User: The target is a bacterial YdhG-like domain-containing protein. What site does this antibody Fv face?

Target sequence: MNQSNFQIIFNQLRTFLKKHENELIVKTDSEATYYLDSERVFQKNNKPYFFGSVSIKKNYVSYYLMPVYVFPELLDHISPELKKRMQGKSCFNFKTNDEELFEELGELTDQSFERFKKEGMI

Starting Fv: VH: QVQLQQSGPRLVRPSQTLSLTCAISGDSGDSQYQWESWIRQSPSRGLEWLGRTLYVRQSRNDYAVSVKSRITVNPDTSRNQFTLQLNSVTPEDTALYYCARIDYYPPEDYHETEYWGQGTLVTVSS VL: QSALTQPASVSGSPGQSITISCTGTSSIDIENHQVSWYQQHPDKAPKVLLYETSKRASGVSSRFSGSKSGNTASLTISGLQAEDQADYHCSSSIDGRYLVFGGGTKLTVL

The two are predicted to dock like this:
Amino acid sequence: MNQSNFQIIFNQLRTFLKKHENELIVKTDSEATYYLDSERVFQKNNKPYFFGSVSIKKNYVSYYLMPVYVFPELLDHISPELKKRMQGKSCFNFKTNDEELFEELGELTDQSFERFKKEGMI
Amino acid sequence: QVQLQQSGPRLVRPSQTLSLTCAISGDSGDSQYQWESWIRQSPSRGLEWLGRTLYVRQSRNDYAVSVKSRITVNPDTSRNQFTLQLNSVTPEDTALYYCARIDYYPPEDYHETEYWGQGTLVTVSS
Amino acid sequence: QSALTQPASVSGSPGQSITISCTGTSSIDIENHQVSWYQQHPDKAPKVLLYETSKRASGVSSRFSGSKSGNTASLTISGLQAEDQADYHCSSSIDGRYLVFGGGTKLTVL
Repeated sequence: MNQSNFQIIFNQLRTFLKKHENELIVKTDSEATYYLDSERVFQKNNKPYFFGSVSIKKNYVSYYLMPVYVFPELLDHISPELKKRMQGKSCFNFKTNDEELFEELGELTDQSFERFKKEGMI
Repeated sequence: QVQLQQSGPRLVRPSQTLSLTCAISGDSGDSQYQWESWIRQSPSRGLEWLGRTLYVRQSRNDYAVSVKSRITVNPDTSRNQFTLQLNSVTPEDTALYYCARIDYYPPEDYHETEYWGQGTLVTVSS
Repeated sequence: QSALTQPASVSGSPGQSITISCTGTSSIDIENHQVSWYQQHPDKAPKVLLYETSKRASGVSSRFSGSKSGNTASLTISGLQAEDQADYHCSSSIDGRYLVFGGGTKLTVL
């Protein structure tokens, strides 16, 4: 029951990341995880910069957006309701479909993508 | 395991620049984001966060308002170290200075590891 | 003066549990931000015990736990031991960017 609902949530949230895939690297694309890296690498260990991912977890669909970890001012104008879905500094957790919050997260994702481009991280 | 070793002068004259270095040894493994910070401690103010930098292609810096006009924190990845510069010091800057580093790991593990240097007591006086 | 309020001292006997509080001000909103806790023995650097309010750092005993209710975070030490005698500091952030520390709490184990 919750797993089929999580699949619906996952499929919708995945579209926000997929919009940008042509300028990123798809590291994982499965029924349960969609994971994007940048083409740019951290010179110290030659690993690509992580951009964002969405994954079905036991209790949530978890959406990771790394630009807000690096540039937390991206969060200055998000709604209190979206802020409440955060765990830690870069993860948003969802149990239910909320179209208004998902539209807001999609806009945050676009702003986040543009910020990483501006900063040379994409 | 990562270790931080601090170096720099222990006495600085007023109006001069305080410069401290934090050398990093050990292996962070697959950490993708690393925050490098400076904190100081005095009896009158306790622990005071001064600022941080994130080593990326273009550095990200955040500085405490109280020192923002005088501070620079710089990574030096070619020497595996990072530095603090605090300009125009006064006796109010006398403190025990610490460097610290937070390593972030990919989201499947969701963890940060935090390391601190041993501390350097810096006295600012004539 | 500290942006976060901690009691100056607390005490307990071996085997007891104690709690140290960390309360934000109207300008420092702990309710919506994560809290870290540090242990500091004399002449040593702080050591992180907890981050993200309740996550234990690697190697930290399960005797240390953290929670948050409203604008107050709590560090609880169960099964108090003599080596727990130290200073304890909380920290949190302003707007997710700038860290602030509490004034610290001296724990005495009698």

Expert: The site has a hydrophobic patch formed by Y49, F50, M66, Y69, V70 and M121, bordered by loops carrying K44, K47 and K89. Every structure and outcome here is a computational prediction, with no assay behind it.

Antibody residues are labelled heavy or light, and unlabelled residues are the target's. Numbering runs sequentially along each chain. Each round is compared with the template, the best design so far.

User: What does heavy Y33N do?

Expert: This CDR-H1 tyrosine lies against Y49, M66, V70 and M121 and hydrogen-bonds to the F50 backbone. The swap scores below the template. Asparagine reaches only M66 and Y69, and is probably too small and polar to fill the patch.

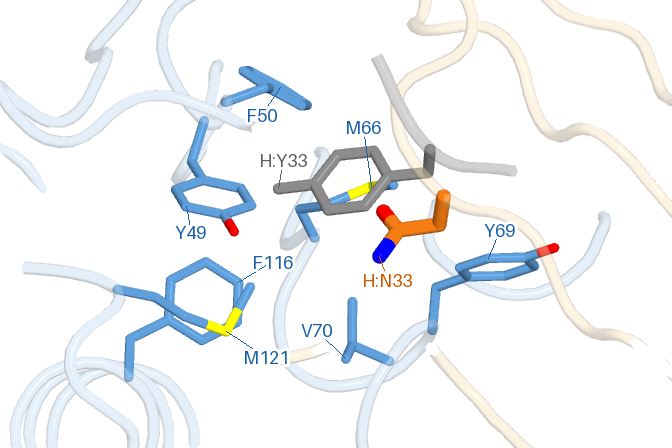
Heavy Y33N near Y49, F50 and M66, with the old side chain gray, the new one orange and target residues blue. In every panel, a dashed line is a polar contact in that particular model; only those that persist from model to model count as bonds in the text.

User: What about heavy L54P + heavy R101Q + light N32R?

Expert: Heavy L54 rests on V70, heavy R101 sits near the similarly charged K44, and light N32 grazes K83. Together the swaps are expected to hurt. Glutamine removes one positive pairing, but the new arginine creates another with K84, and proline gives up V70. Either drawback could contribute.

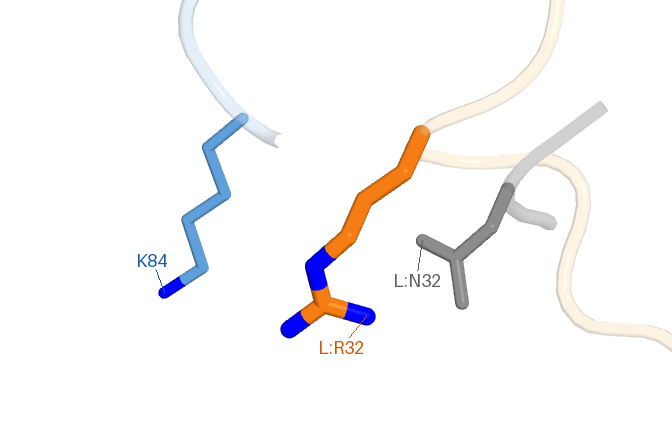
Light N32R beside K84.

User: And heavy Q34E?

Expert: The glutamine touches F42 and hydrogen-bonds to K44. The variant scores about level with the template, which stays. Glutamate and heavy D27 both form salt bridges with K44, but the F42 contact goes, perhaps cancelling the gain.

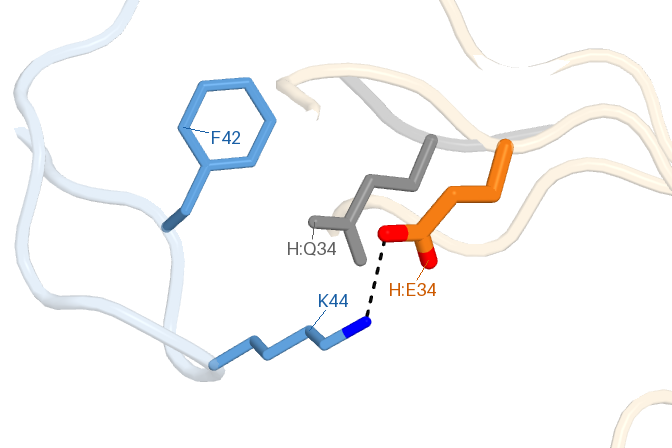
Heavy Q34E with F42 and K44.

User: How does heavy R57V fare?

Expert: This CDR-H2 arginine contacts G120 and lies close to R40, another positive residue. Valine scores above it, giving a new template. It settles against F71 and M121, while heavy Y104 gains a hydrogen bond to S90. Trading charge repulsion for hydrophobic contact is the likely benefit.

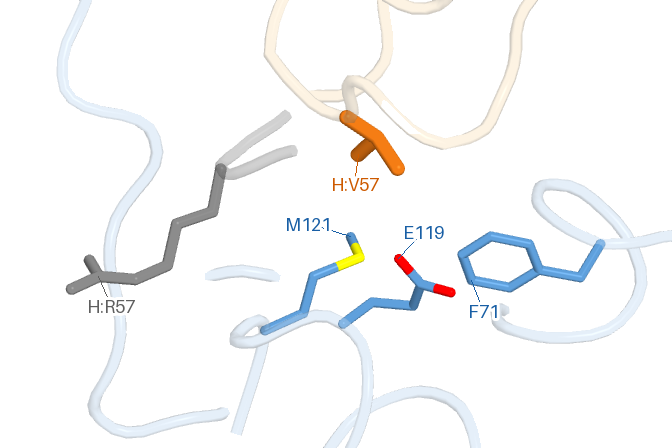
Heavy R57V near F71, E119 and M121, with the old binder laid onto the new pose.

User: What comes of heavy Q34V + heavy L54I + heavy V57T?

Expert: Heavy Q34 engages F42 and K44, heavy L54 meets V70, and heavy V57 touches F71 and M121. Little change is expected, and the template stands. The new valine makes no lasting contact and isoleucine only brushes V70, but threonine hydrogen-bonds to the E119 backbone, which may compensate.

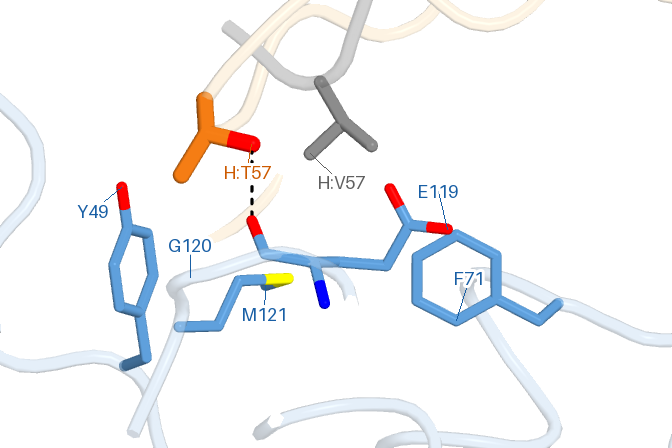
Heavy V57T among F71, E119 and M121.

User: What about heavy Y104V + heavy P107W + heavy E112W?

Expert: All lie in CDR-H3. Heavy Y104 covers M66 and Y69 and bonds to S90, heavy P107 rests on Y35 and F50, and heavy E112 pairs with K89. This round scores far below the template. Valine keeps M66 and Y69 but cannot bond to S90, the tryptophan at heavy 107 merely skims Y35, and the other finds no stable partner. The loss of both packing and polar contacts probably matters, though no single swap can be blamed.

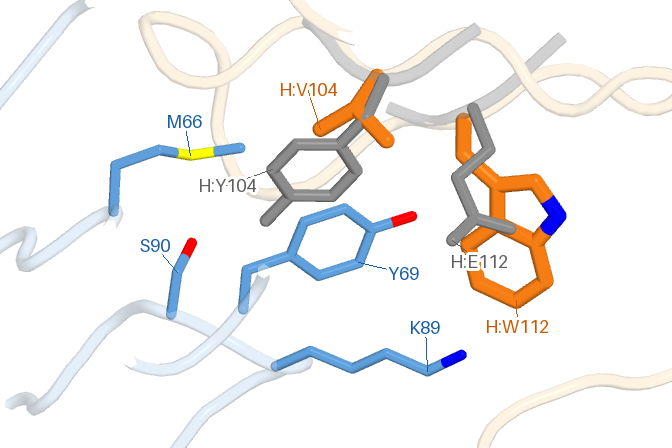
Heavy Y104V + heavy E112W with M66, Y69, K89 and S90.

User: And light I28Y?

Expert: This CDR-L1 isoleucine has no consistent contact with the target. The swap is expected neither to help nor to hurt, and is left out. Tyrosine finds no partner either, apparently because the position is too distant.

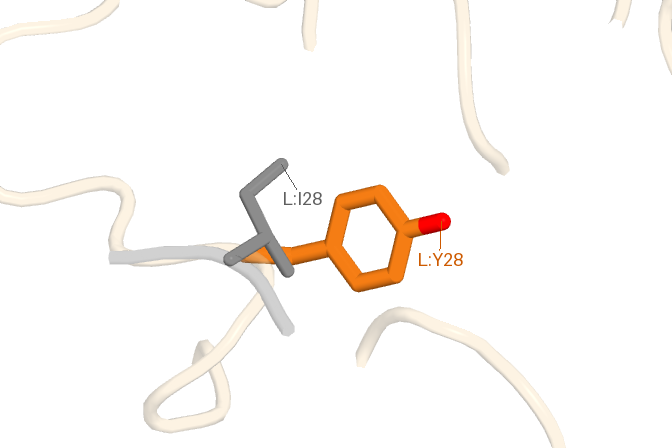
Light I28Y, with no target residue near enough to draw.

User: What happens with heavy P106V?

Expert: The proline sits against F50 and M66. Valine scores about the same, so proline stays. Valine keeps F50 and loses M66, suggesting that this CDR-H3 position tolerates another small hydrophobic residue.

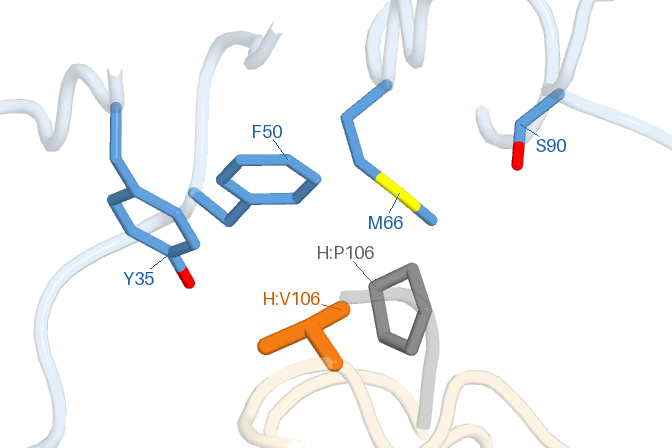
Heavy P106V near Y35, F50 and M66.

User: How about heavy Y33H?

Expert: In the template, the tyrosine contacts Y49, M66 and V70 and bonds to the F50 backbone. Histidine is expected to hurt. It touches M66, Y69 and V70 but loses Y49 and the backbone bond, while heavy Q32 and heavy Q34 come away from F42. A smaller, more polar ring seems insufficient.

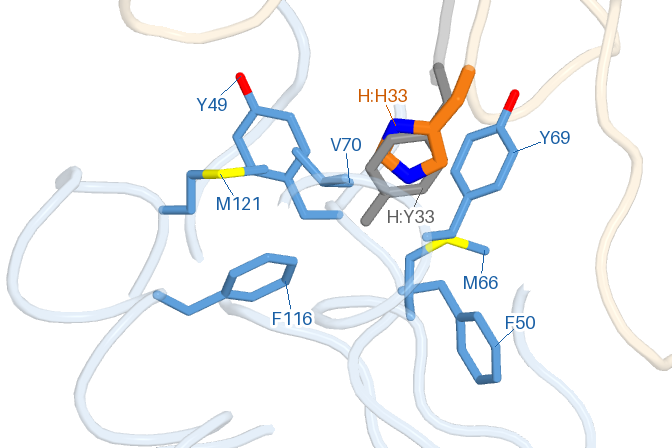
Heavy Y33H among Y49, M66, Y69 and V70.

User: And heavy Y33W?

Expert: It replaces the same tyrosine, with its hydrophobic contacts and F50 bond. The result is roughly a tie, and tyrosine remains. Tryptophan spans Y49, M66, Y69, V70 and M121, and heavy Q32 now bonds to the F50 backbone. That coverage may offset the backbone bonds CDR-H1 loses to N45 and K47.

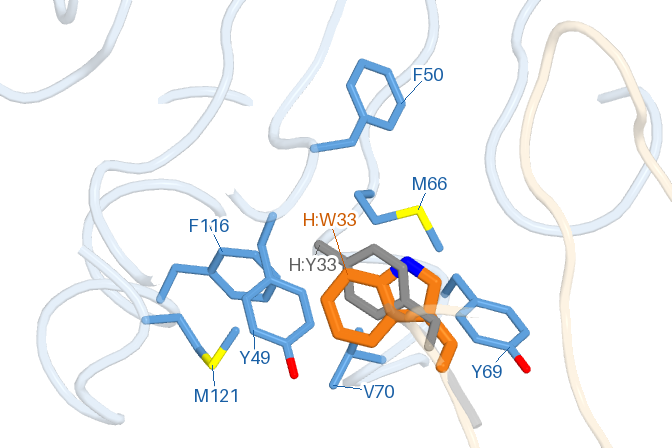
Heavy Y33W with Y49, F50, V70 and M121.

User: What does heavy Y110D do?

Expert: This CDR-H3 tyrosine leans on Y64. The swap is expected to help and joins the template. Aspartate keeps that contact and adds a hydrogen bond to Y64, and heavy P106 now reaches Y64 too. A carboxylate is a good acceptor for a tyrosine hydroxyl, which plausibly explains the gain.

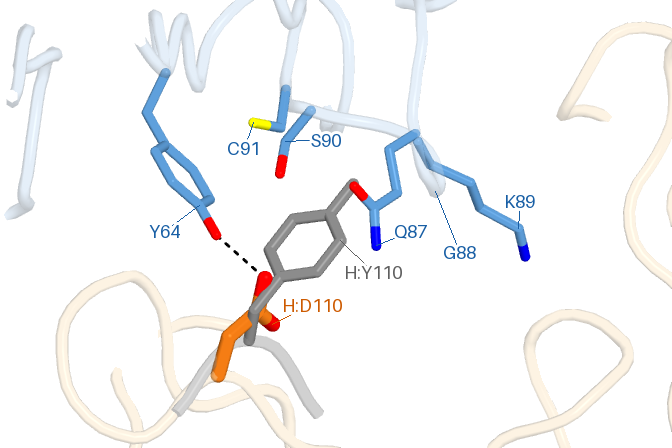
Heavy Y110D near Y64, K89 and S90.

User: How does heavy R60V compare?

Expert: The arginine bonds to the V70 backbone, touches F71 and forms a salt bridge with E73, but also lies near the positive R115. Valine scores on a par with it and is not adopted. Only the F71 contact survives. Relief from repulsion and a new bond from heavy Q58 to E119 may balance the losses.

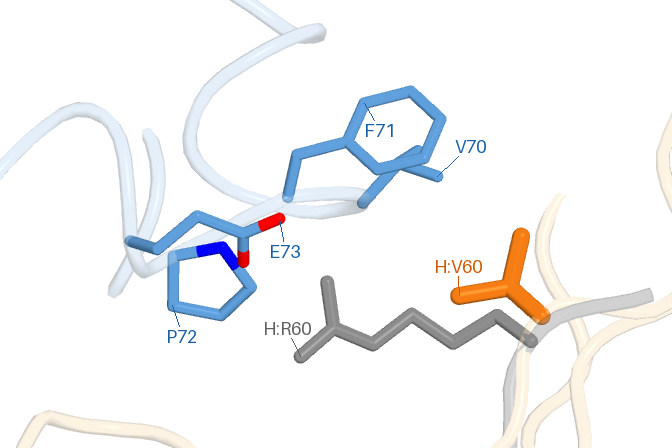
Heavy R60V beside V70, F71 and E73.

User: What about heavy Y104E + heavy P107A + light G96L?

Expert: Heavy Y104 contacts M66, Y69 and S90, heavy P107 meets Y35, F50 and Y64, and light G96 grazes P72. The combination scores below the template. Glutamate bonds to Y69 and touches K89 but leaves M66 and S90, alanine retains only F50, and leucine makes glancing contacts. The binder also shifts, losing CDR-H1 links to N45 and K47. Reduced CDR-H3 packing is a plausible cause, though the swaps are not separated.

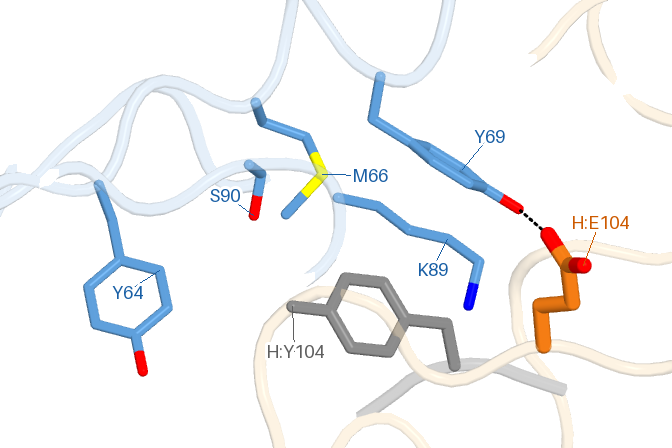
Heavy Y104E with M66, Y69, K89 and S90.

User: And heavy Y55L + heavy I102L + light Q34L?

Expert: Heavy Y55 rests on F42 and bonds to Q43, heavy I102 has no regular partner, and light Q34 skims G88. This set scores above the template and replaces it. Heavy L55 keeps F42 without the Q43 bond, heavy L102 brushes Y69, and light L34 lies against G88 and K89. Heavy D27 also gains a salt bridge with K44. A closer fit at the K89 loop may contribute, but the credit belongs to the set.

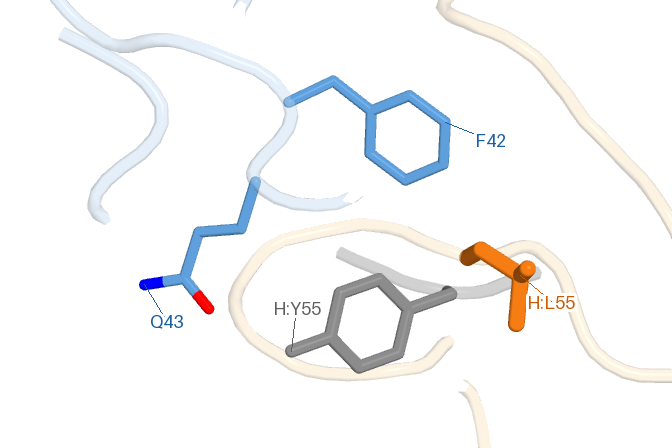
Heavy Y55L beside F42 and Q43.

User: What comes of heavy D30E?

Expert: The aspartate holds K47 through a salt bridge and a backbone hydrogen bond. The swap scores much the same, leaving the template unchanged. The longer glutamate only grazes N45 and K47, and the contacts do not explain why that costs so little.

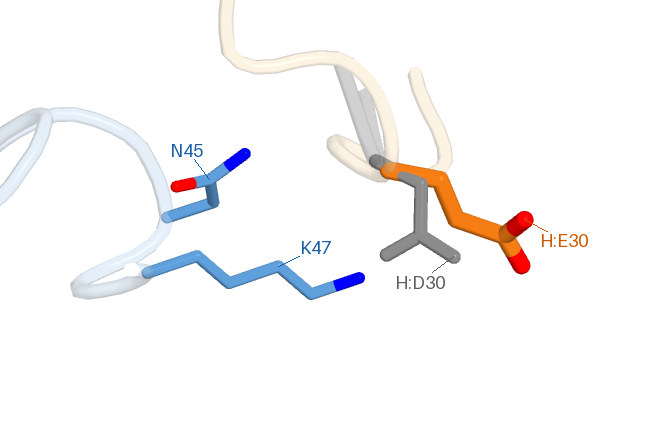
Heavy D30E near N45 and K47.

User: How about heavy V56Y?

Expert: This CDR-H2 valine nestles against V70 and M121. Tyrosine is expected to hurt a great deal. It contacts F42 and K44 instead, while heavy Q34 loses F42 and heavy Q32 loses Y49. The ring probably cannot fit the valine's space and disturbs CDR-H1.

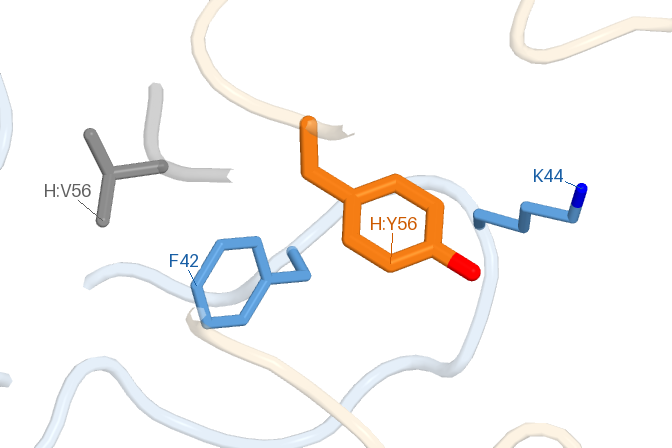
Heavy V56Y with F42 and K44, the old binder overlaid on the new pose.

User: What does heavy D30R + heavy Y33I + light L34W do?

Expert: Heavy D30 pairs with K47, heavy Y33 fills the hydrophobic patch and bonds to F50, and light L34 touches G88 and K89. The variant scores far below the template. Arginine keeps the backbone bond to K47 but loses the salt bridge, and isoleucine reaches only M66 and Y69. Tryptophan adds Q87 and a bond to the G88 backbone. The drop fits the other small replacements at heavy 33, although its companions may share responsibility.

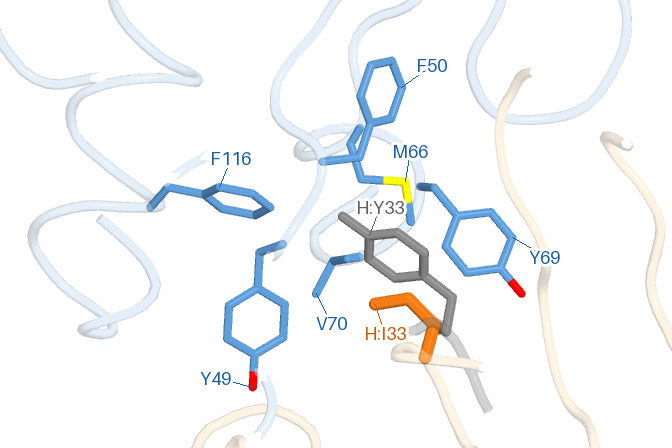
Heavy Y33I among Y49, F50, M66 and Y69.

User: Which design is best overall?

Expert: The template carrying heavy Y55L + heavy R57V + heavy I102L + heavy Y110D + light Q34L. It scores far above the starting Fv, and its interface is predicted with confidence.

Its sequence is: VH: QVQLQQSGPRLVRPSQTLSLTCAISGDSGDSQYQWESWIRQSPSRGLEWLGRTLLVVQSRNDYAVSVKSRITVNPDTSRNQFTLQLNSVTPEDTALYYCARLDYYPPEDDHETEYWGQGTLVTVSS VL: QSALTQPASVSGSPGQSITISCTGTSSIDIENHLVSWYQQHPDKAPKVLLYETSKRASGVSSRFSGSKSGNTASLTISGLQAEDQADYHCSSSIDGRYLVFGGGTKLTVL

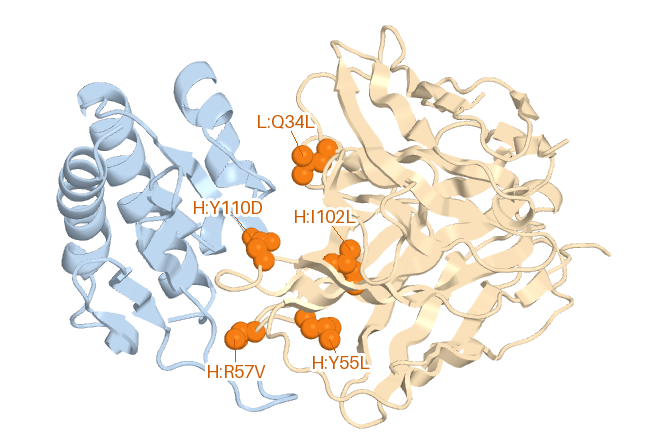
The whole final complex, with the target pale blue, the binder pale orange and side chains that differ from the start as orange spheres.

User: What does this target want from a binder?

Expert: The predictions favor a large aromatic residue at heavy 33, reaching from Y49 across M66 and V70. Tyrosine and tryptophan both serve. Nearby, they prefer compact side chains, with valine over tyrosine at heavy 56 and over arginine at heavy 57.

In CDR-H3, they favor aspartate at heavy 110 as a hydrogen-bond partner for Y64. Heavy Y104 and heavy P107 appear worth keeping for their packing, as do the leucines at heavy 55, heavy 102 and light 34, though that evidence comes only from combined swaps.

Salt bridges at the rim seem less decisive, since adding them at K44 or losing one at K47 or E73 changes little. The predictions argue against shrinking heavy 33, crowding heavy 56, placing arginine near R40, or stripping several CDR-H3 contacts at once.